The target is an archease domain-containing protein from Magnetobacterium.

Target sequence: MSGYEEIDIAGDIGLKIYGSNLEELFANAAVGLYSFITDADDLRDTTSITVDVTEETTPRLLVAWLNELIYRFDVDDFIGKTVAITDIDDQHIRAELTGEPFDLQRHQRGILVKAATYHRLNIERQGQQLIATVICDV

Starting minibinder sequence: DDEDDEDTRENLEQIKKRLRRRARKLKEMAKEVKKNKKGNEEEKKKFERLILRFEELVPSYRKYIRKLQ

All structures and binding effects described here are computed, not measured, and may be mistaken.

The first candidate carries p.Glu56Ile in the binder's second helix and ranks level with the starting design. Glu56 rests against target Lys114. Isoleucine keeps that contact, reaches target Leu112 and forms a backbone hydrogen bond to Lys114. The negative charge thus seems dispensable, but the added contacts bring no predicted gain, and the starting design remains the running best.

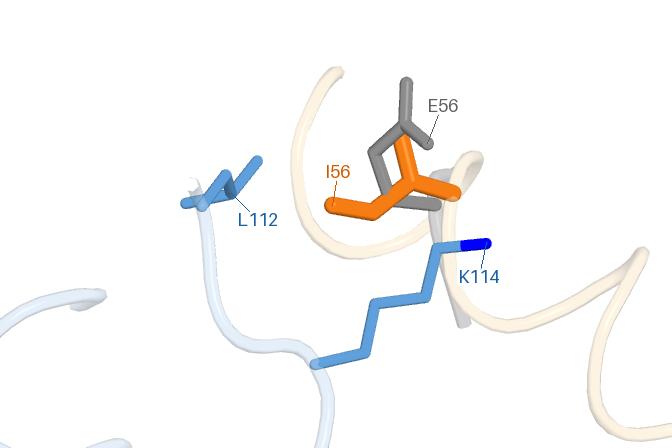
Binder p.Glu56Ile beside target Leu112 and Lys114, with the old side chain in gray, the new one in orange and target residues in blue. In every panel, a dashed line is a polar contact in that particular model; the discussion ignores those that don't recur across predictions.

The mutation p.Asp7Met, in the first helix, is computed to be neutral. Methionine extends the aspartate's contact with target Tyr118 to His119. Binder Gln14 gains a hydrogen bond to the backbone of target Ala116, while binder Asn11 loses contact with target Thr117. These changes may cancel, and the mutation is not kept.

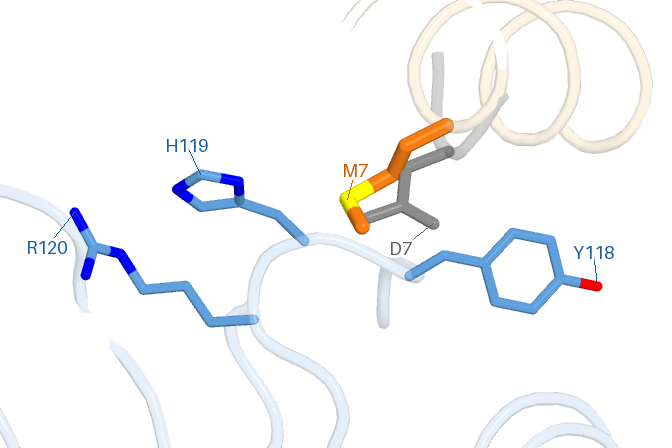
Binder p.Asp7Met with target Tyr118, His119 and Arg120.

Combining p.Arg21Met with p.Leu50Ile is computed to be unfavorable. In the running best, Arg21 forms a salt bridge with target Glu68 and lies against Tyr71, while binder Leu50 meets target Asp74 and Val75. The candidate has no reliable modelled pose. Methionine cannot supply the salt bridge, but either mutation could be responsible.

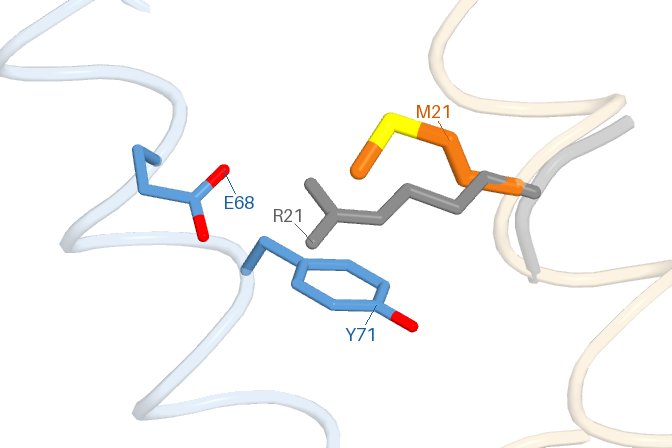
Binder p.Arg21Met with target Glu68 and Tyr71.

The pair p.Arg21Leu and p.Leu57Asp also ranks lower, again with an uncertain pose. It removes the charge that pairs with target Glu68 and puts a carboxylate on the second helix, where leucine only grazes target Lys114. The two effects cannot be separated.

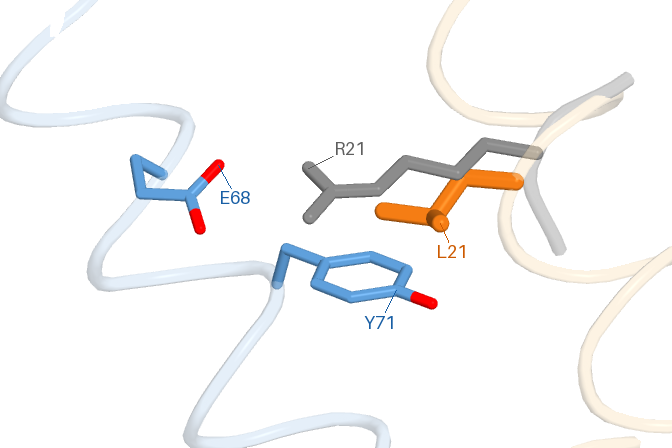
Binder p.Arg21Leu, overlaid on the earlier design's pose, with target Glu68 and Tyr71.

With p.Glu10Gly, the modelled interface improves. Glu10 contacts target Tyr118 and forms a salt bridge with Arg60, whereas glycine merely brushes Tyr118. Farther along the interface, binder Glu56 gains a backbone hydrogen bond to target Lys114. Losing a salt bridge would not usually help, but exposed ion pairs can be worth little, and removing this one may let the binder settle differently. This candidate becomes the running best.

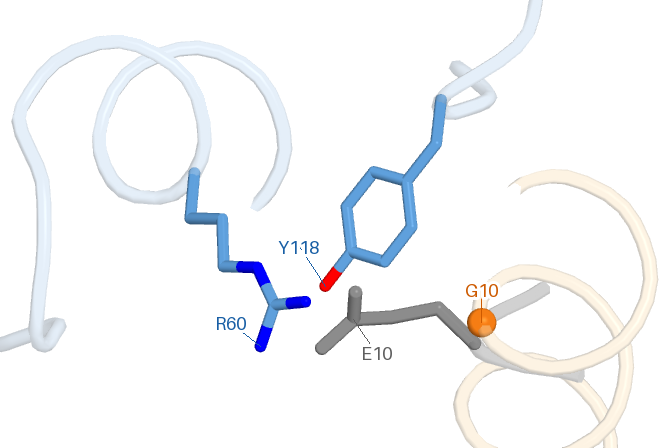
Binder p.Glu10Gly with target Arg60 and Tyr118.

On this background, p.Leu57Asn is strongly disfavored by the calculation. Leu57 now lies against target Lys114, whose long aliphatic stem suits a hydrophobic neighbor. The asparagine candidate cannot be placed with confidence. As with the earlier aspartate, a short polar residue may serve poorly here, either at the interface or in supporting the binder's helix.

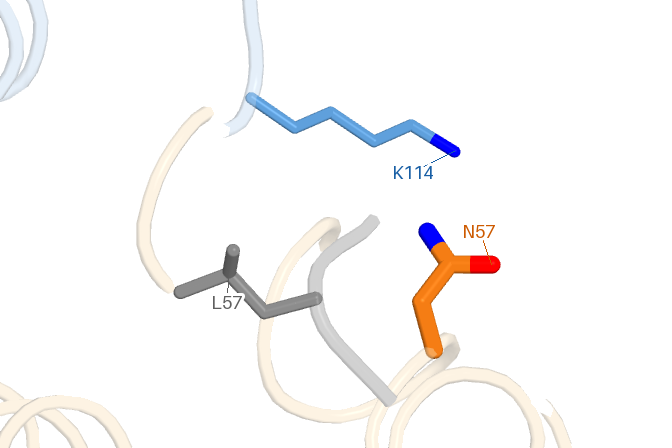
Binder p.Leu57Asn, overlaid on the earlier design's pose, with target Lys114.

Together, p.Asp7Glu and p.Ser60Val are predicted to stabilize the complex substantially. Glutamate keeps the aspartate's contacts with target Tyr118 and His119, and its longer side chain adds a hydrogen bond to His119. Valine fills space against target Lys114 and Asp137, which serine hardly reaches. The gain comes although binder Arg18 loses its contact with target Ala115 and its hydrogen bond to the Lys114 backbone, and binder Arg53 loses one to the target Phe73 backbone. Either mutation or both may account for it, and both join Gly10 in the running best.

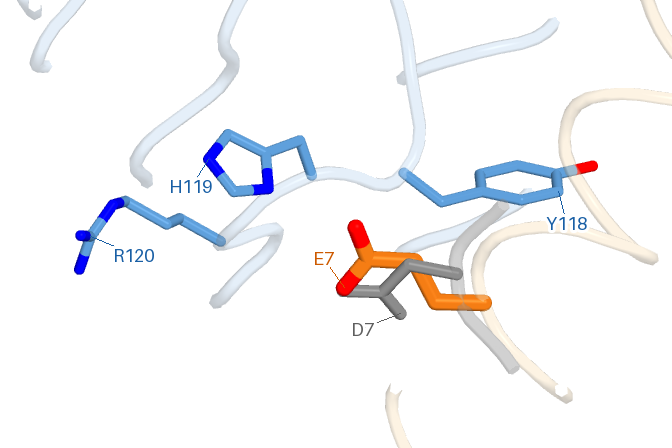
Binder p.Asp7Glu with target Tyr118, His119 and Arg120.

A candidate with p.Lys31Arg and p.Leu50Ile ranks much lower. Neither residue at position 31 makes lasting contact with the target. Ile50 keeps target Val75 but loses Asp74, while binder Lys46 comes to touch Val75. Isoleucine branches closer to the backbone than leucine and may fit this spot less well, although an indirect effect of Arg31 remains possible.

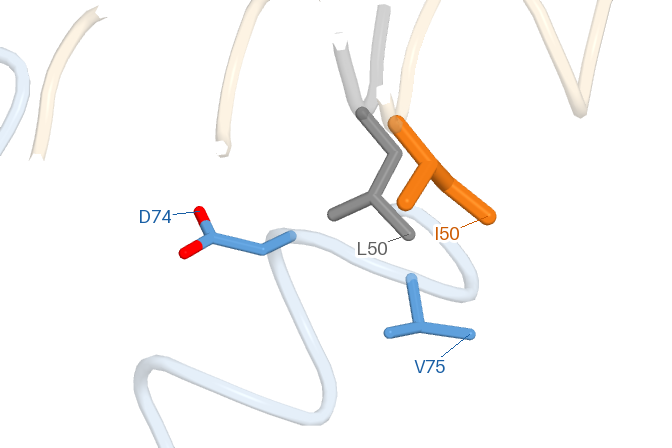
Binder p.Leu50Ile with target Asp74 and Val75.

The mutation p.Asn11Gln is computed to be highly unfavorable. Asn11 lies against target Thr117 and Tyr118 and hydrogen-bonds to the Tyr118 backbone. Glutamine preserves the bond and the Thr117 contact but no longer packs against Tyr118. Binder Arg18 recovers its earlier contacts, yet Glu7 loses its packing against target His119, and binder Leu57 parts from target Lys114. The extra methylene probably shifts the binder, suggesting that length matters as much as the amide.

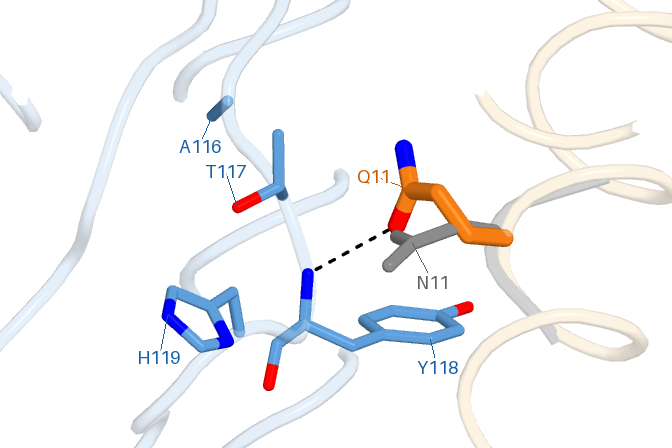
Binder p.Asn11Gln with target Ala116, Thr117, Tyr118 and His119.

With p.Gln14Ala and p.Tyr64Glu, the modelled interface deteriorates sharply. Gln14 hydrogen-bonds to target Asn67 and the Ala116 backbone while resting on Tyr118; alanine only skims target Glu55 and Tyr118. Glu64 exchanges the tyrosine's hydrogen bond to target Asp137 for contact with Thr117, and brings negative charge near that aspartate. The Glu7 bond to target His119 and the Leu57 contact with target Lys114 also disappear. Both mutations are plausible causes.

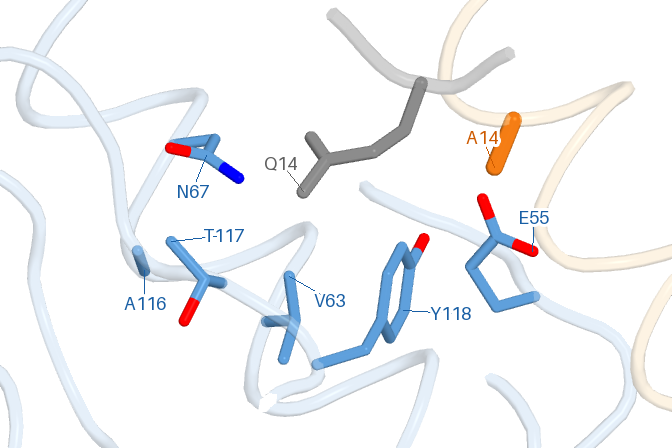
Binder p.Gln14Ala with target Glu55, Val63, Asn67, Ala116, Thr117 and Tyr118.

The calculation is indifferent to p.Gly10Leu. Leucine packs against target Tyr118 more fully than glycine, and binder Arg18 gains a hydrogen bond to target Asn67. The position evidently has room for an aliphatic side chain, but filling it earns nothing, so Gly10 stays.

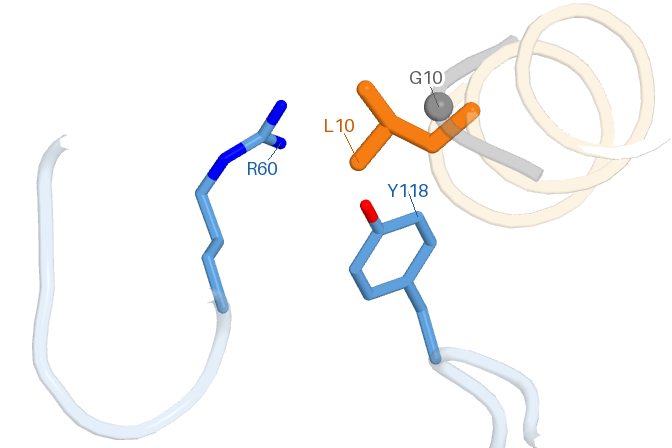
Binder p.Gly10Leu with target Arg60 and Tyr118.

Next, p.Tyr64Phe leaves the ranking essentially unchanged. Without the hydroxyl, the ring cannot hydrogen-bond to target Asp137 and instead lies against Thr117. Binder Glu7 and Leu57 lose packing against target His119 and Lys114, respectively. Loss of the Asp137 bond alone is therefore unlikely to explain the result for p.Gln14Ala with p.Tyr64Glu. The running best keeps tyrosine.

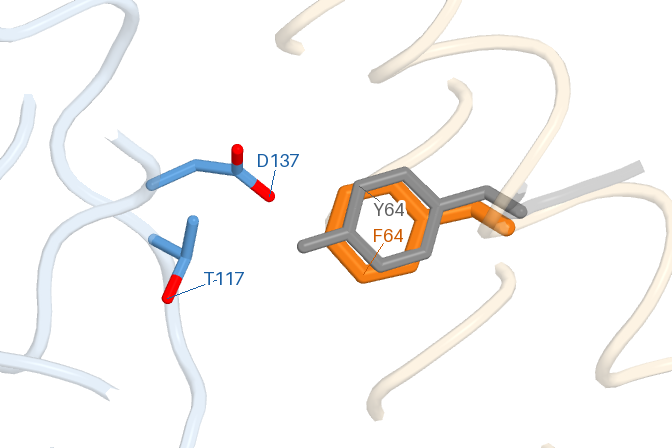
Binder p.Tyr64Phe with target Thr117 and Asp137.

The mutation p.Arg21Tyr is predicted to destabilize the complex severely, and no dependable pose emerges. Tyrosine could in principle pack against target Tyr71, but it cannot form arginine's salt bridge with Glu68. All three uncharged replacements occur in lower-ranking candidates, and this one isolates the position. A long cationic side chain appears to be valuable here despite the nearby positive charge of target Arg72.

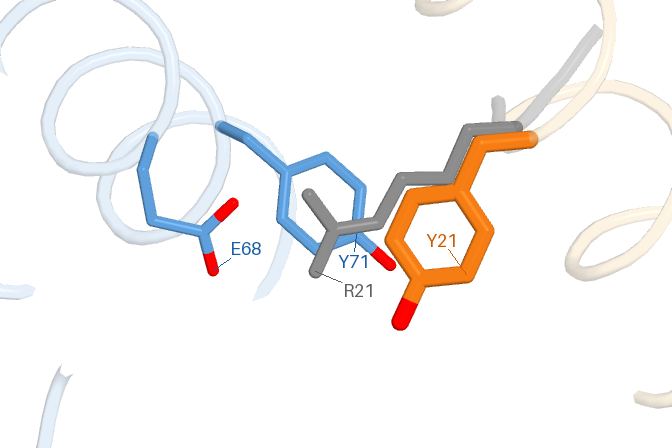
Binder p.Arg21Tyr with target Glu68 and Tyr71.

At the neighboring position, p.Arg22Leu has little computed effect. Leucine retains the contact with target Tyr71 but gives up the salt bridge to Asp74. Binder Arg18 moves from target Asn67 to Ile70 and Tyr71, Gln14 switches a hydrogen bond from the target Ala116 backbone to Tyr118, and binder Glu56 leaves target Lys114. This salt bridge seems replaceable, perhaps because of the new packing, but the mutation is not retained.

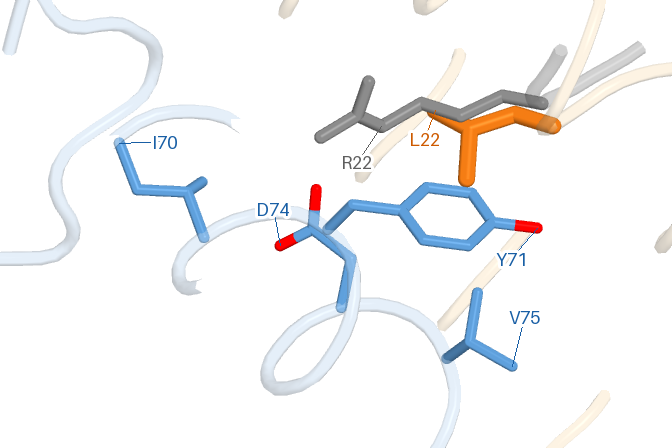
Binder p.Arg22Leu with target Ile70, Tyr71, Asp74 and Val75.

The calculation disfavors p.Lys25Ala combined with p.Arg49Lys. Lys25 reaches target Val75, whereas alanine makes only a glancing contact with Tyr71. Lys49 preserves the arginine's salt bridge to target Asp77 and adds a hydrogen bond to the Phe73 backbone. The lost Val75 contact is the more visible cost, though neither mutation is tested alone.

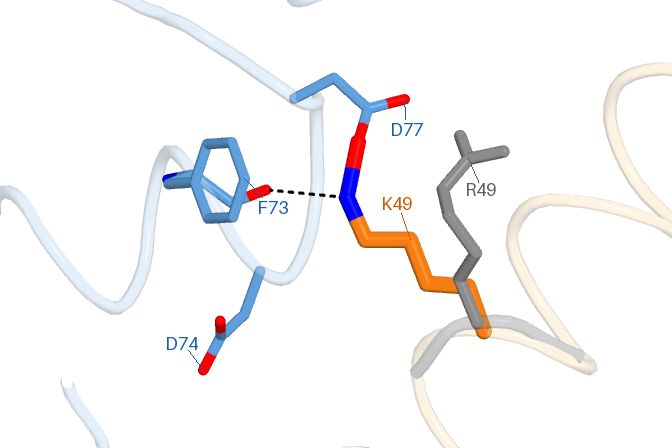
Binder p.Arg49Lys with target Phe73, Asp74 and Asp77.

The candidate bearing p.Lys46Arg and p.Lys63Arg ranks far below the running best. Both salt bridges survive, from position 46 to target Asp76 and from 63 to target Asp137, and binder Arg18 regains its contacts with target Lys114 and Ala115. The contacts do not explain the decline, which shows that preserving charge does not guarantee an equivalent prediction.

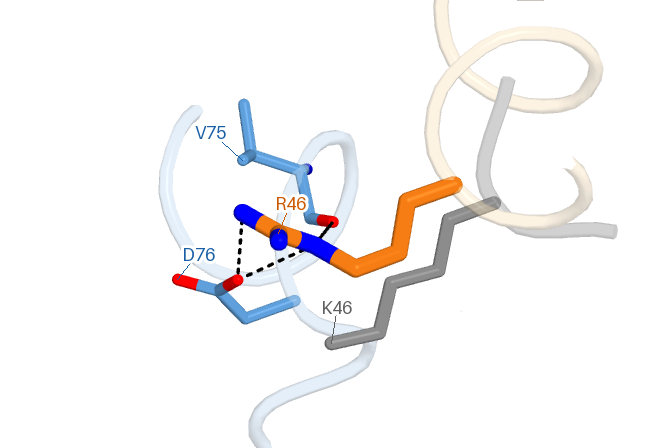
Binder p.Lys46Arg with target Val75 and Asp76.

The mutation p.Gly10Phe is computed to be very unfavorable. The ring reaches target Arg60 and Tyr118, but binder Gln14 loses its hydrogen bonds to target Asn67 and the Ala116 backbone. Since leucine is tolerated, the larger, rigid ring probably disturbs the seating of the first helix. Glutamate also contacts Arg60 and ranks below glycine, hinting that reaching this residue is unhelpful.

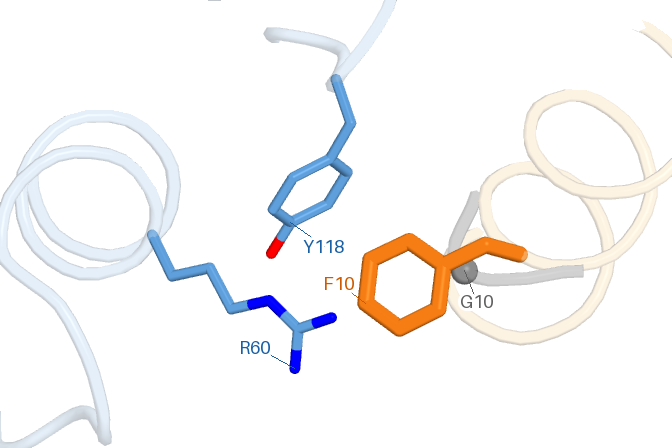
Binder p.Gly10Phe with target Arg60 and Tyr118.

The best design overall carries p.Asp7Glu, p.Glu10Gly and p.Ser60Val. It ranks far above the starting design, and its interface is predicted with confidence.

Final sequence: DDEDDEETRGNLEQIKKRLRRRARKLKEMAKEVKKNKKGNEEEKKKFERLILRFEELVPVYRKYIRKLQ

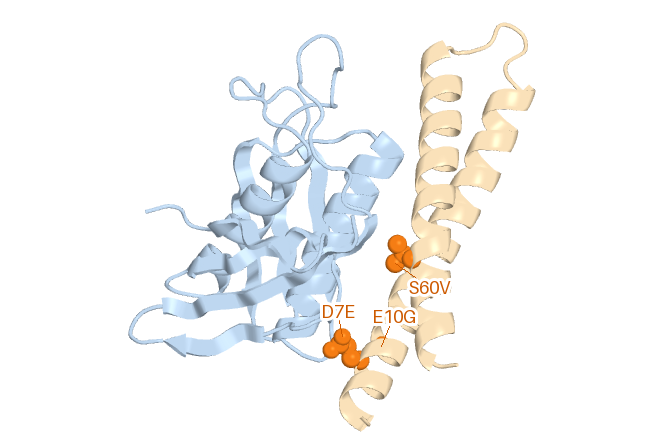
The final complex, with the target in pale blue, the binder in pale orange and side chains that differ from the start as orange spheres.

The predictions favor a binder whose first helix fits closely along target residues Ala116 to His119. Asn11 offers an amide of suitable length, and Gln14 supplies hydrogen bonds to Asn67 and Ala116, although its role is not isolated. Position 10 does best with glycine or leucine. Glu7, reaching target His119, is favored jointly with Val60, which packs beside the hydrophobic Leu57 against target Lys114.

Along the target's acidic helix and adjoining loop, the predictions favor positive partners, most clearly binder Arg21 opposite Glu68. Binder Lys46, Arg49 and Arg53 meet target Asp76, Asp77 and Asp74, while Lys63 pairs with Asp137 on a strand. These are best left as they are, as are binder Lys25 and Leu50 around target Val75, though their individual contributions are unresolved. Binder positions 22, 56 and 64 tolerate the hydrophobic replacements tried. The changes to avoid are phenylalanine at 10, glutamine at 11, an uncharged residue at 21, a short polar residue at 57, and arginine at both 46 and 63.